Q: The target is a SPOR domain-containing protein from Eubacteriales.

Target sequence: MPGSKVTDDGYVRGYYFKIPKDASDRRLTQININGGDYHVFGIRLGDSVEQAAEKLKQRGYKRTKSMEDIYREGIHRTRFQKELVIIDLQTEMNSQIIKGISVLTDYP

Starting minibinder sequence: SFFDGLFDEDATLEDYREFRREMIQGFAQVMYLIHDGQRDEARRLLREFRREYRRVRRKVRRFVRRHGIREPFDFEERLDELRDALR

Co-folded model of the target and the binder:
Amino acid sequence: MPGSKVTDDGYVRGYYFKIPKDASDRRLTQININGGDYHVFGIRLGDSVEQAAEKLKQRGYKRTKSMEDIYREGIHRTRFQKELVIIDLQTEMNSQIIKGISVLTDYP
Amino acid sequence: SFFDGLFDEDATLEDYREFRREMIQGFAQVMYLIHDGQRDEARRLLREFRREYRRVRRKVRRFVRRHGIREPFDFEERLDELRDALR
């Protein structure tokens, strides 16, 4: 089973996969922030997508797409990308208030 | 299906990476549902991912060979691990 770890407060989860499949250790590939005072580049839960976009653009991230989440009903994703790092800002449909942040690290 | 149209003859490496990212996000969501105790929802989502992967499996394998991807992500192994966790 792919690995996951969660902070003691339950608000931050990391997800780990073997890359390549015969690796001795799993690599952290995704972090989800769903509560608390955690932040990414000064972006926190409760910020608007517009506020977050300005901070991410200042750090060289480009907005690549926004879409309804394929596998979580009622969740909208606004995606920003710089090289192999992806940041999804998650809101309820028809809301601009960030309820979750995902950081994904891709690989070649 | 959100994978429809991927991996045709003009598919790019970025198309493959996007597919891989979405599969990994889906696996993470299945794991979240398992850990949250929503095993029926996890099974339903996993069945959808297995079905979607089967539709594109030959194209994914062909793309990996054609582009010489040395250490491809093993989607089938991850799907099997999640299935076993849900038994």

Every structure here is predicted, and every binding outcome is inferred from those structures rather than measured.

Does Glu18Ser, in the binder's first helix, improve binding to the target?

A: No, it is predicted to make binding worse. Glu18 forms a salt bridge with the target's Lys65, which a short, uncharged serine cannot replace. The mutant has no reliable pose, so blaming that lost pairing is an inference. The starting design remains the parent.

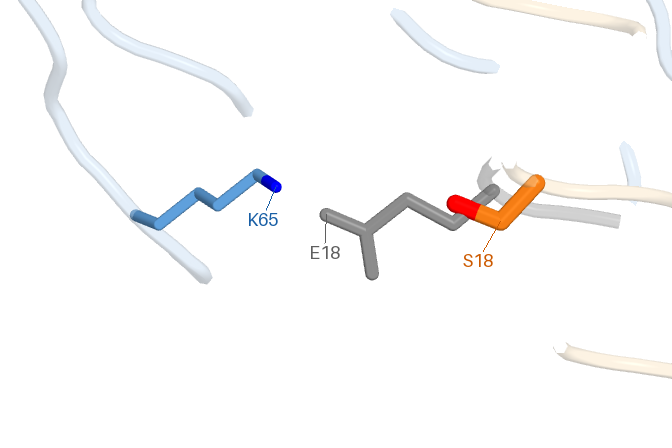
Glu18Ser beside the target's Lys65, with the old side chain gray, the new one orange and target residues blue. In every panel, a dashed line is a polar contact in that particular model; only those that persist from model to model count as bonds in the text.

Q: In which direction does Met31Gln, further along that helix, move binding?

A: Sharply upward, by prediction. Met31 lies against the target's Pro2, Gly3, Ser4, Tyr15 and Phe17, whereas glutamine touches Met1 and Tyr15. Elsewhere, the binder's His35 gains a hydrogen bond to target Arg13, and its Glu71 a backbone hydrogen bond with target Lys21. A polar side chain of similar length may suit this spot beside the target's N-terminus, though the local contacts hardly explain so large a gain. This mutant becomes the parent.

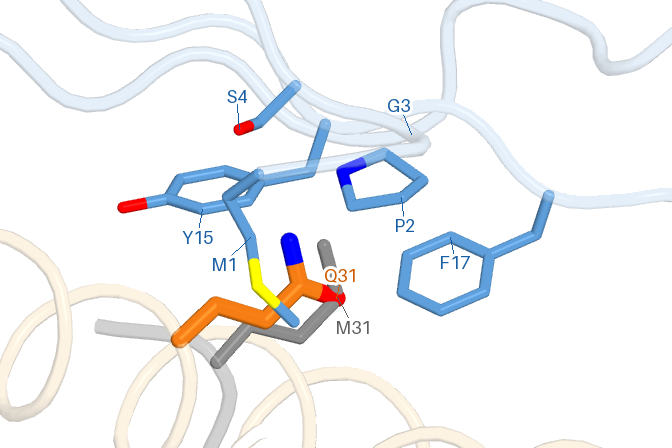
Met31Gln with the target's Met1, Pro2, Gly3, Ser4, Tyr15 and Phe17.

Q: Would Arg20Ala in the first helix, with Leu45Ile in the second, strengthen the binder's grip?

A: No, the modelled grip is far weaker, and no dependable pose emerges. Arg20 makes a salt bridge with the target's Asp106 and a hydrogen bond to the backbone of its Tyr107; alanine's methyl group can do neither. Leu45 only grazes target Tyr71. That makes the arginine the likelier loss, although isoleucine could also disturb the binder's own packing.

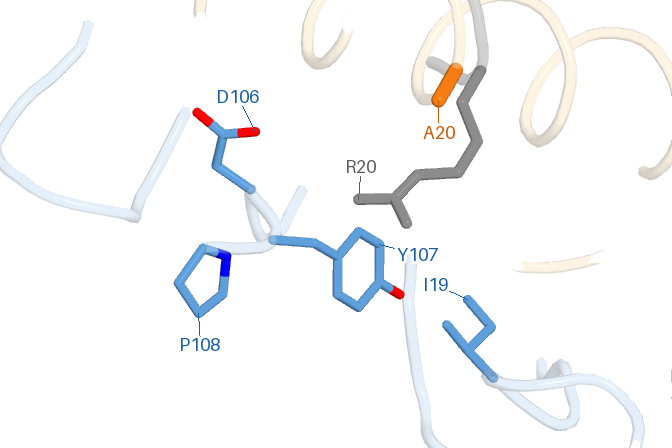
Arg20Ala with the target's Ile19, Asp106, Tyr107 and Pro108.

Q: Is binding lower or higher after Gln31Phe?

A: Much lower in the prediction. The parent's Gln31 rests on the target's Met1 and Tyr15, while the mutant cannot be placed with confidence. A rigid aromatic ring may be too bulky here. Since glutamine also outperforms methionine, this position seems to favor a slim, polar side chain over a hydrophobic one.

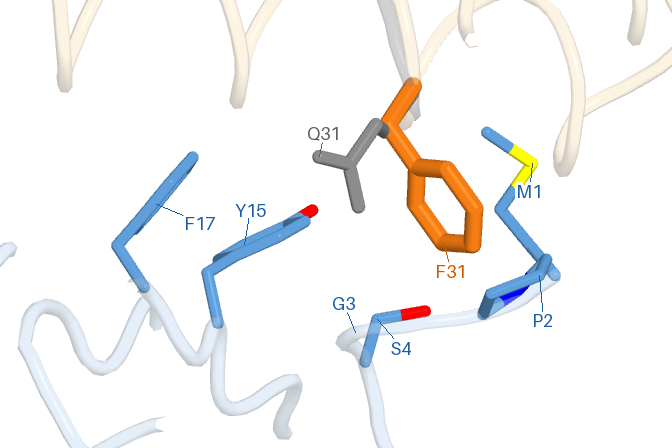
Gln31Phe laid onto the parent's pose, with the target's Met1, Pro2, Tyr15 and Phe17.

Q: Tell me whether Glu18Arg with Gln29Leu, both in the first helix, leaves binding better or worse than the parent's.

A: Far worse, as computed, with no trustworthy pose. Arginine puts a positive charge where Glu18 pairs with the target's Lys65, and leucine removes the amide that lies against target Tyr71 and Arg72. Charge repulsion would fit the earlier result with serine, but either substitution could be responsible.

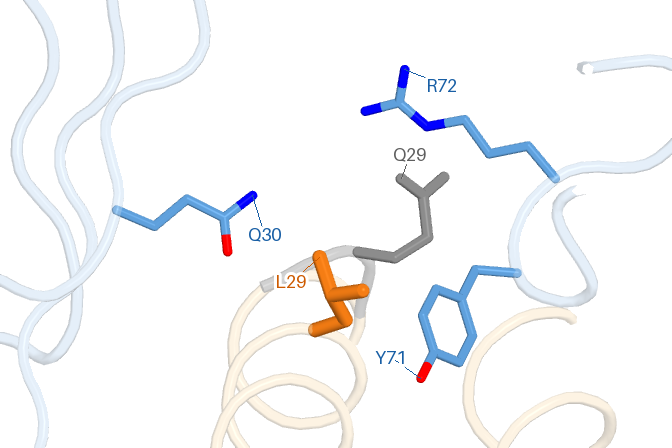
Gln29Leu with the target's Gln30, Tyr71 and Arg72.

Q: True or false: Phe73Glu, in the loop before the third helix, with Glu81Asp in that helix, makes a weaker binder.

A: True, it is expected to be much weaker. Phe73 sits on the target's Phe17 and Ile19, a hydrophobic patch poorly suited to a carboxylate, and glutamate merely brushes Lys18 and Lys21. Asp81 keeps the charge of Glu81 but is shorter, losing the salt bridge to target Arg26 and only skimming Pro2. Both losses plausibly contribute.

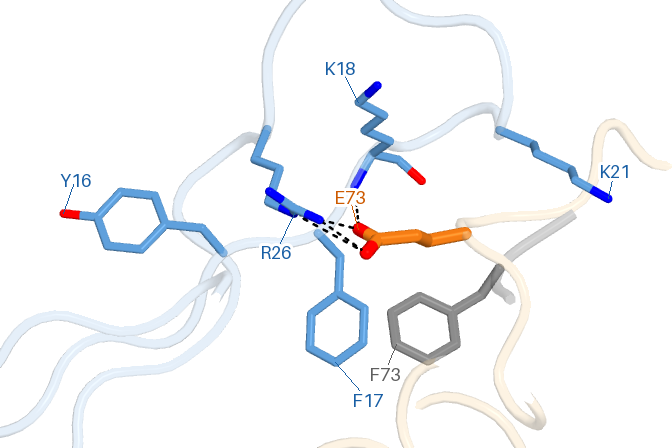
Phe73Glu, with the parent laid onto the new pose, near the target's Phe17, Lys18, Lys21 and Arg26.

Q: Does Arg20His, together with Phe49Tyr in the second helix, improve binding?

A: No, predicted binding is far worse, and the pose is uncertain. Histidine is shorter than arginine and mostly neutral, so it is a poor stand-in at the target's Asp106 and Tyr107. Tyrosine adds a hydroxyl to a ring that contacts target Tyr71, which might crowd that spot. Their effects cannot be separated.

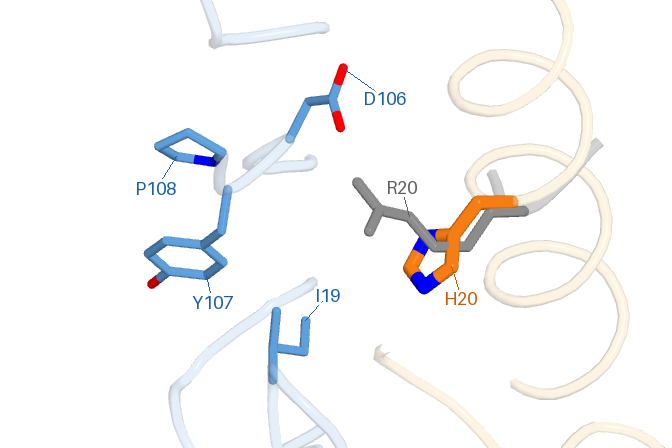
Arg20His with the target's Ile19, Asp106, Tyr107 and Pro108.

Q: Which way does binding shift with Glu22Leu and Gln25Lys, midway along the first helix?

A: Steeply downward in the model, which finds no convincing pose. Glu22 forms salt bridges with the target's Arg77 and Arg79, and Gln25 hydrogen-bonds to Arg77 while lying against Tyr71 and Leu104. The pair removes a negative charge and adds a positive one beside these arginines, probably turning attraction into repulsion.

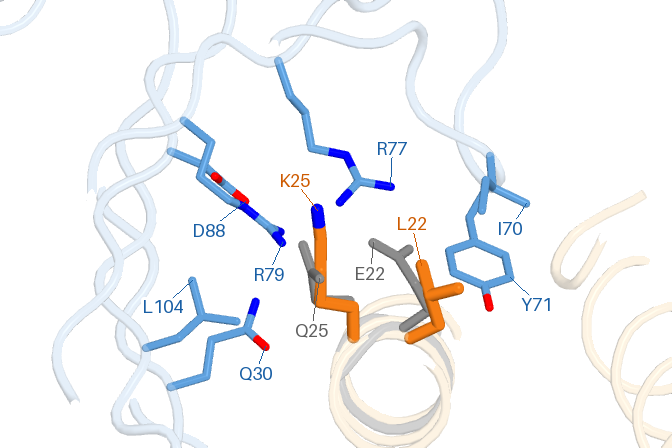
Gln25Lys and Glu22Leu laid onto the parent's pose, with the target's Tyr71, Arg77, Arg79, Asp88 and Leu104.

Q: Would Arg21Lys in the first helix, with Glu81Arg, tighten the hold on the target?

A: No, the computed hold is far weaker, with no credible pose. Arg21 lies on the target's Ile86 and forms a salt bridge with Asp106, despite being close to Arg79. Lysine keeps the charge but lacks the broad guanidinium group. Glu81Arg, meanwhile, sets a positive charge against target Arg26, its former salt-bridge partner. The reversal looks more disruptive, but neither substitution appears alone.

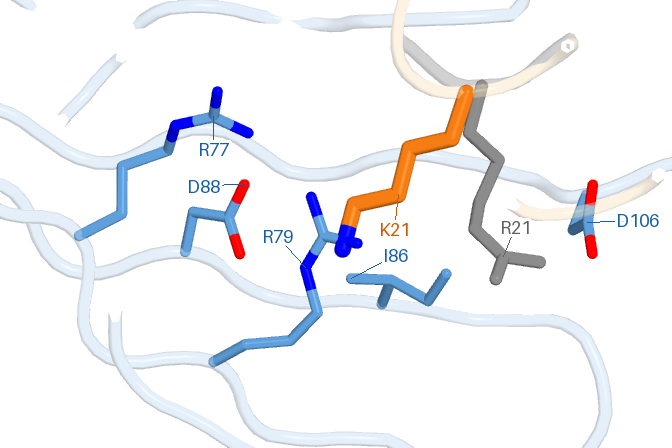
Arg21Lys laid onto the parent's pose, with the target's Arg79, Ile86 and Asp106.

Q: Is binding lower or higher after Glu22Val on its own?

A: Far lower, by prediction. Valine retains the backbone hydrogen bond to the target's Tyr71 but gives up the salt bridges to Arg77 and Arg79 and the contact with Ile70. The binder's Glu18 picks up target Arg79, and its Gln25 gains hydrogen bonds to Arg79 and Asp88, yet these do not compensate. This lone substitution strongly suggests that position 22 needs its carboxylate.

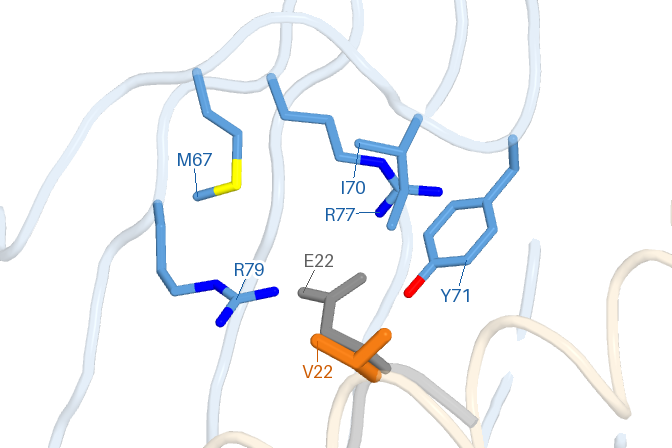
Glu22Val with the target's Ile70, Tyr71, Arg77 and Arg79.

Q: Is the binder better or worse off with Gln25Val and, in the loop before the third helix, Glu71Met?

A: Its predicted binding is worse. The binder adopts a different pose, with Val25 against the target's Val12 and Tyr38, whereas Gln25 meets Tyr71, Arg77 and Leu104. Glu71 has a backbone hydrogen bond with target Lys21, but methionine makes no lasting contact. Valine's side chain cannot hydrogen-bond, which may help unseat the original arrangement, though both substitutions could matter.

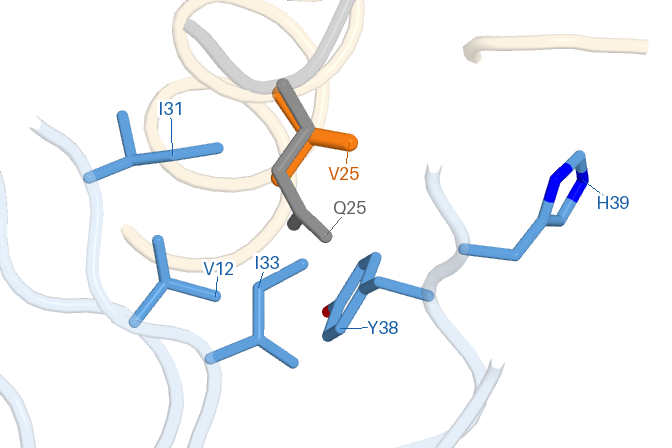
Gln25Val, with the parent laid onto the new pose, near the target's Val12 and Tyr38.

Q: True or false: Ala28Val in the first helix, with Glu71Pro, weakens binding.

A: True, and the modelled drop is large. Ala28 touches the target's Tyr15, and valine extends that contact to Phe17 and Gln30. Proline, which has no backbone NH and stiffens the loop, loses the hydrogen bond with target Lys21. Nearby, the binder's Phe73 leaves target Ile19 and its Asp74 leaves Lys21. A distorted loop is a plausible cause, although valine may also be too large for its place.

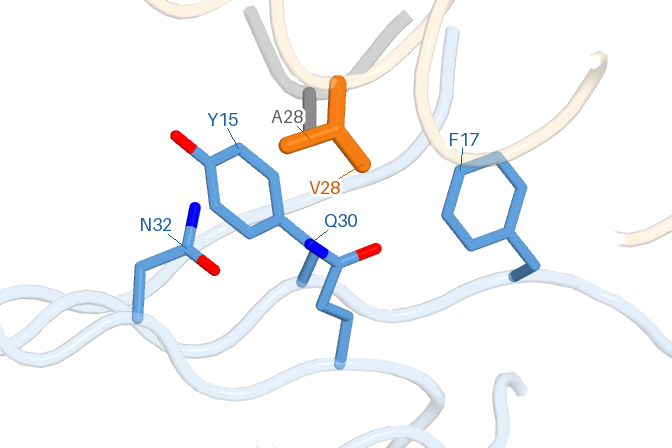
Ala28Val with the target's Tyr15, Phe17, Gln30 and Asn32.

Q: Does Gln25Thr with Gln29Trp improve binding?

A: No, it is predicted to be much worse, and the binder finds no settled pose. These glutamines, a helical turn apart, both lie against the target's Tyr71. Threonine is polar but probably too short to reach target Arg77, while tryptophan brings a large ring up to Tyr71 and Arg72. Either could spoil the fit.

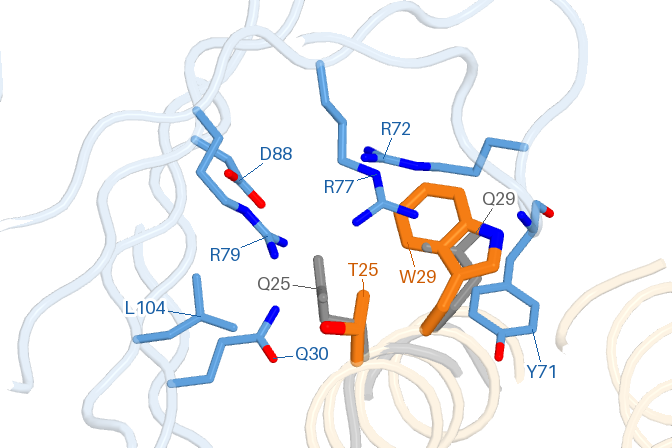
Gln29Trp and Gln25Thr laid onto the parent's pose, with the target's Tyr71, Arg72, Arg77 and Leu104.

Q: In which direction do the loop substitutions Phe7Leu and Glu71Arg move binding?

A: Upward: computed binding improves. Position 7 makes no consistent target contact with either side chain. Glu71 sits near the target's like-charged Asp22; arginine removes that repulsion and rests on Pro20. Unlike methionine and proline in the earlier pairs, it also preserves the backbone hydrogen bond with Lys21. That combination may explain the gain, though Leu7 could help indirectly. Both substitutions pass into the new parent.

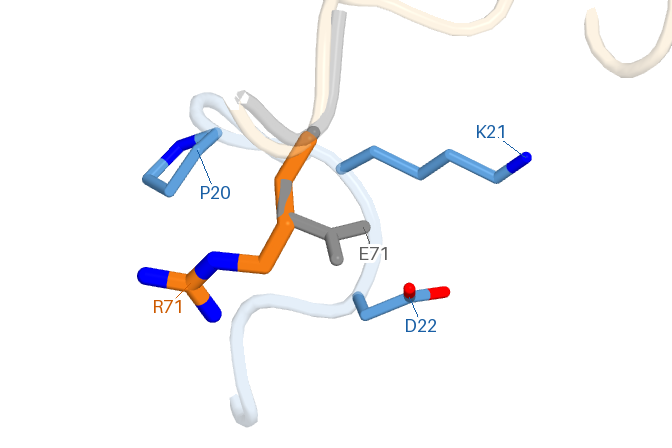
Glu71Arg with the target's Pro20, Lys21 and Asp22.

Q: Would His35Gln in the first helix, with Arg78Val in the third, strengthen the grip?

A: Yes, the predicted grip is stronger. Glutamine keeps histidine's hydrogen bond to the target's Arg13 and adds another to Ser4, as suits a flexible amide that can both donate and accept. Valine maintains contact with target Phe17 while removing a positive charge close to Arg26. Either or both may account for the improvement, and this mutant becomes the parent.

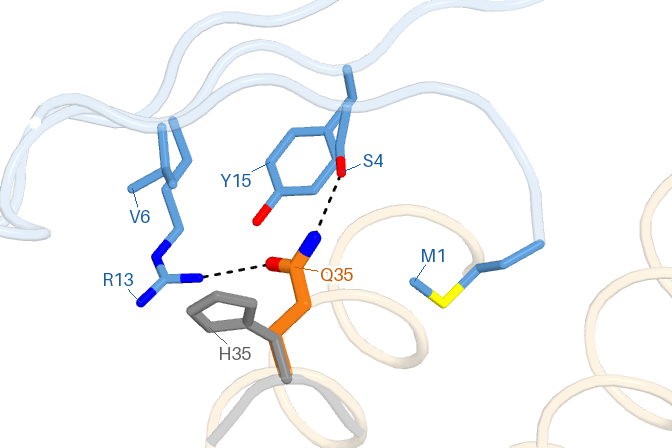
His35Gln with the target's Ser4, Arg13 and Tyr15.

Q: Is binding lower or higher after Arg20Pro with Phe73Tyr?

A: Far lower, as modelled. Proline loses arginine's bonds to the target's Asp106 and Tyr107, and is likely to strain the first helix. Tyr73 leaves target Phe17 and Ile19 and only grazes Tyr107, perhaps because its hydroxyl suits that hydrophobic patch poorly. Neither can be blamed alone, and the parent stands.

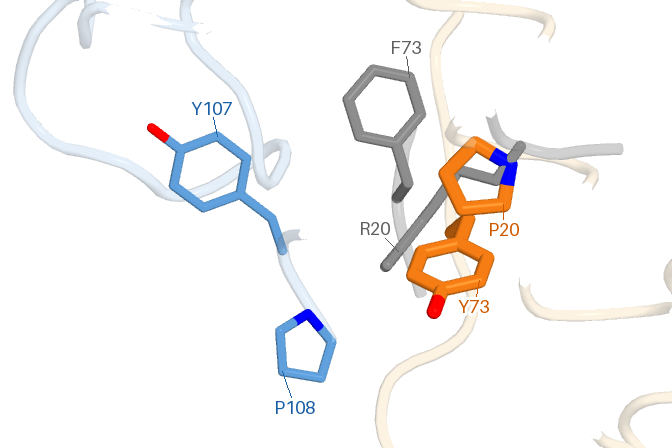
Phe73Tyr and Arg20Pro, with the parent laid onto the new pose, near the target's Tyr107 and Pro108.

Q: Which design is best overall?

A: The one carrying Phe7Leu, Met31Gln, His35Gln, Glu71Arg and Arg78Val. It has a confidently modelled interface and is predicted to bind far better than the starting design.

Final sequence: SFFDGLLDEDATLEDYREFRREMIQGFAQVQYLIQDGQRDEARRLLREFRREYRRVRRKVRRFVRRHGIRRPFDFEEVLDELRDALR

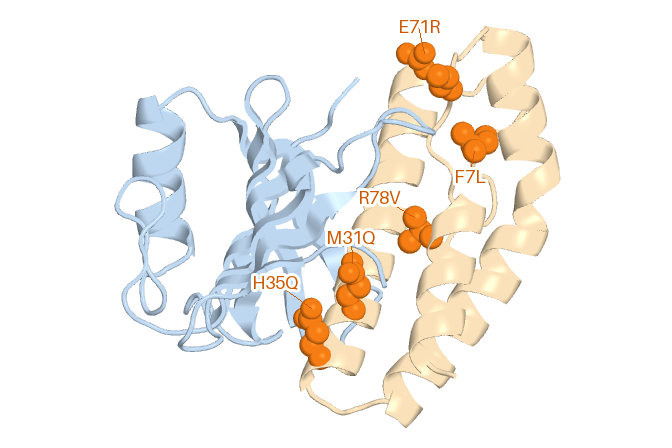
The final complex, with the target pale blue, the binder pale orange and side chains that differ from the start as orange spheres.

Q: What does this target want from a binder?

A: The predictions favor a first helix with matched charges: binder Glu18 for target Lys65, Glu22 for Arg77 and Arg79, and Arg20 and Arg21 for Asp106. They also favor glutamines along it: binder Gln25 and Gln29 around target Tyr71, Gln31 against Tyr15, and Gln35 between Ser4 and Arg13.

Around the target's Phe17, the favored design offers nonpolar side chains at binder Ile24, Phe27, Phe73 and Val78, with a small Ala28 on target Tyr15. Binder Glu81 reaches target Arg26, and Arg71 keeps the loop bonded to target Lys21.

The predictions argue against removing or reversing the paired charges, placing like charges near the target's Asp22 or Arg26, putting bulky rings at binder positions 29 or 31, shortening Gln25, making position 73 polar, and using proline at 20 or 71. The evidence is firmest at positions 18, 22 and 31, where substitutions appear alone; the rest depends on paired substitutions and modelled contacts.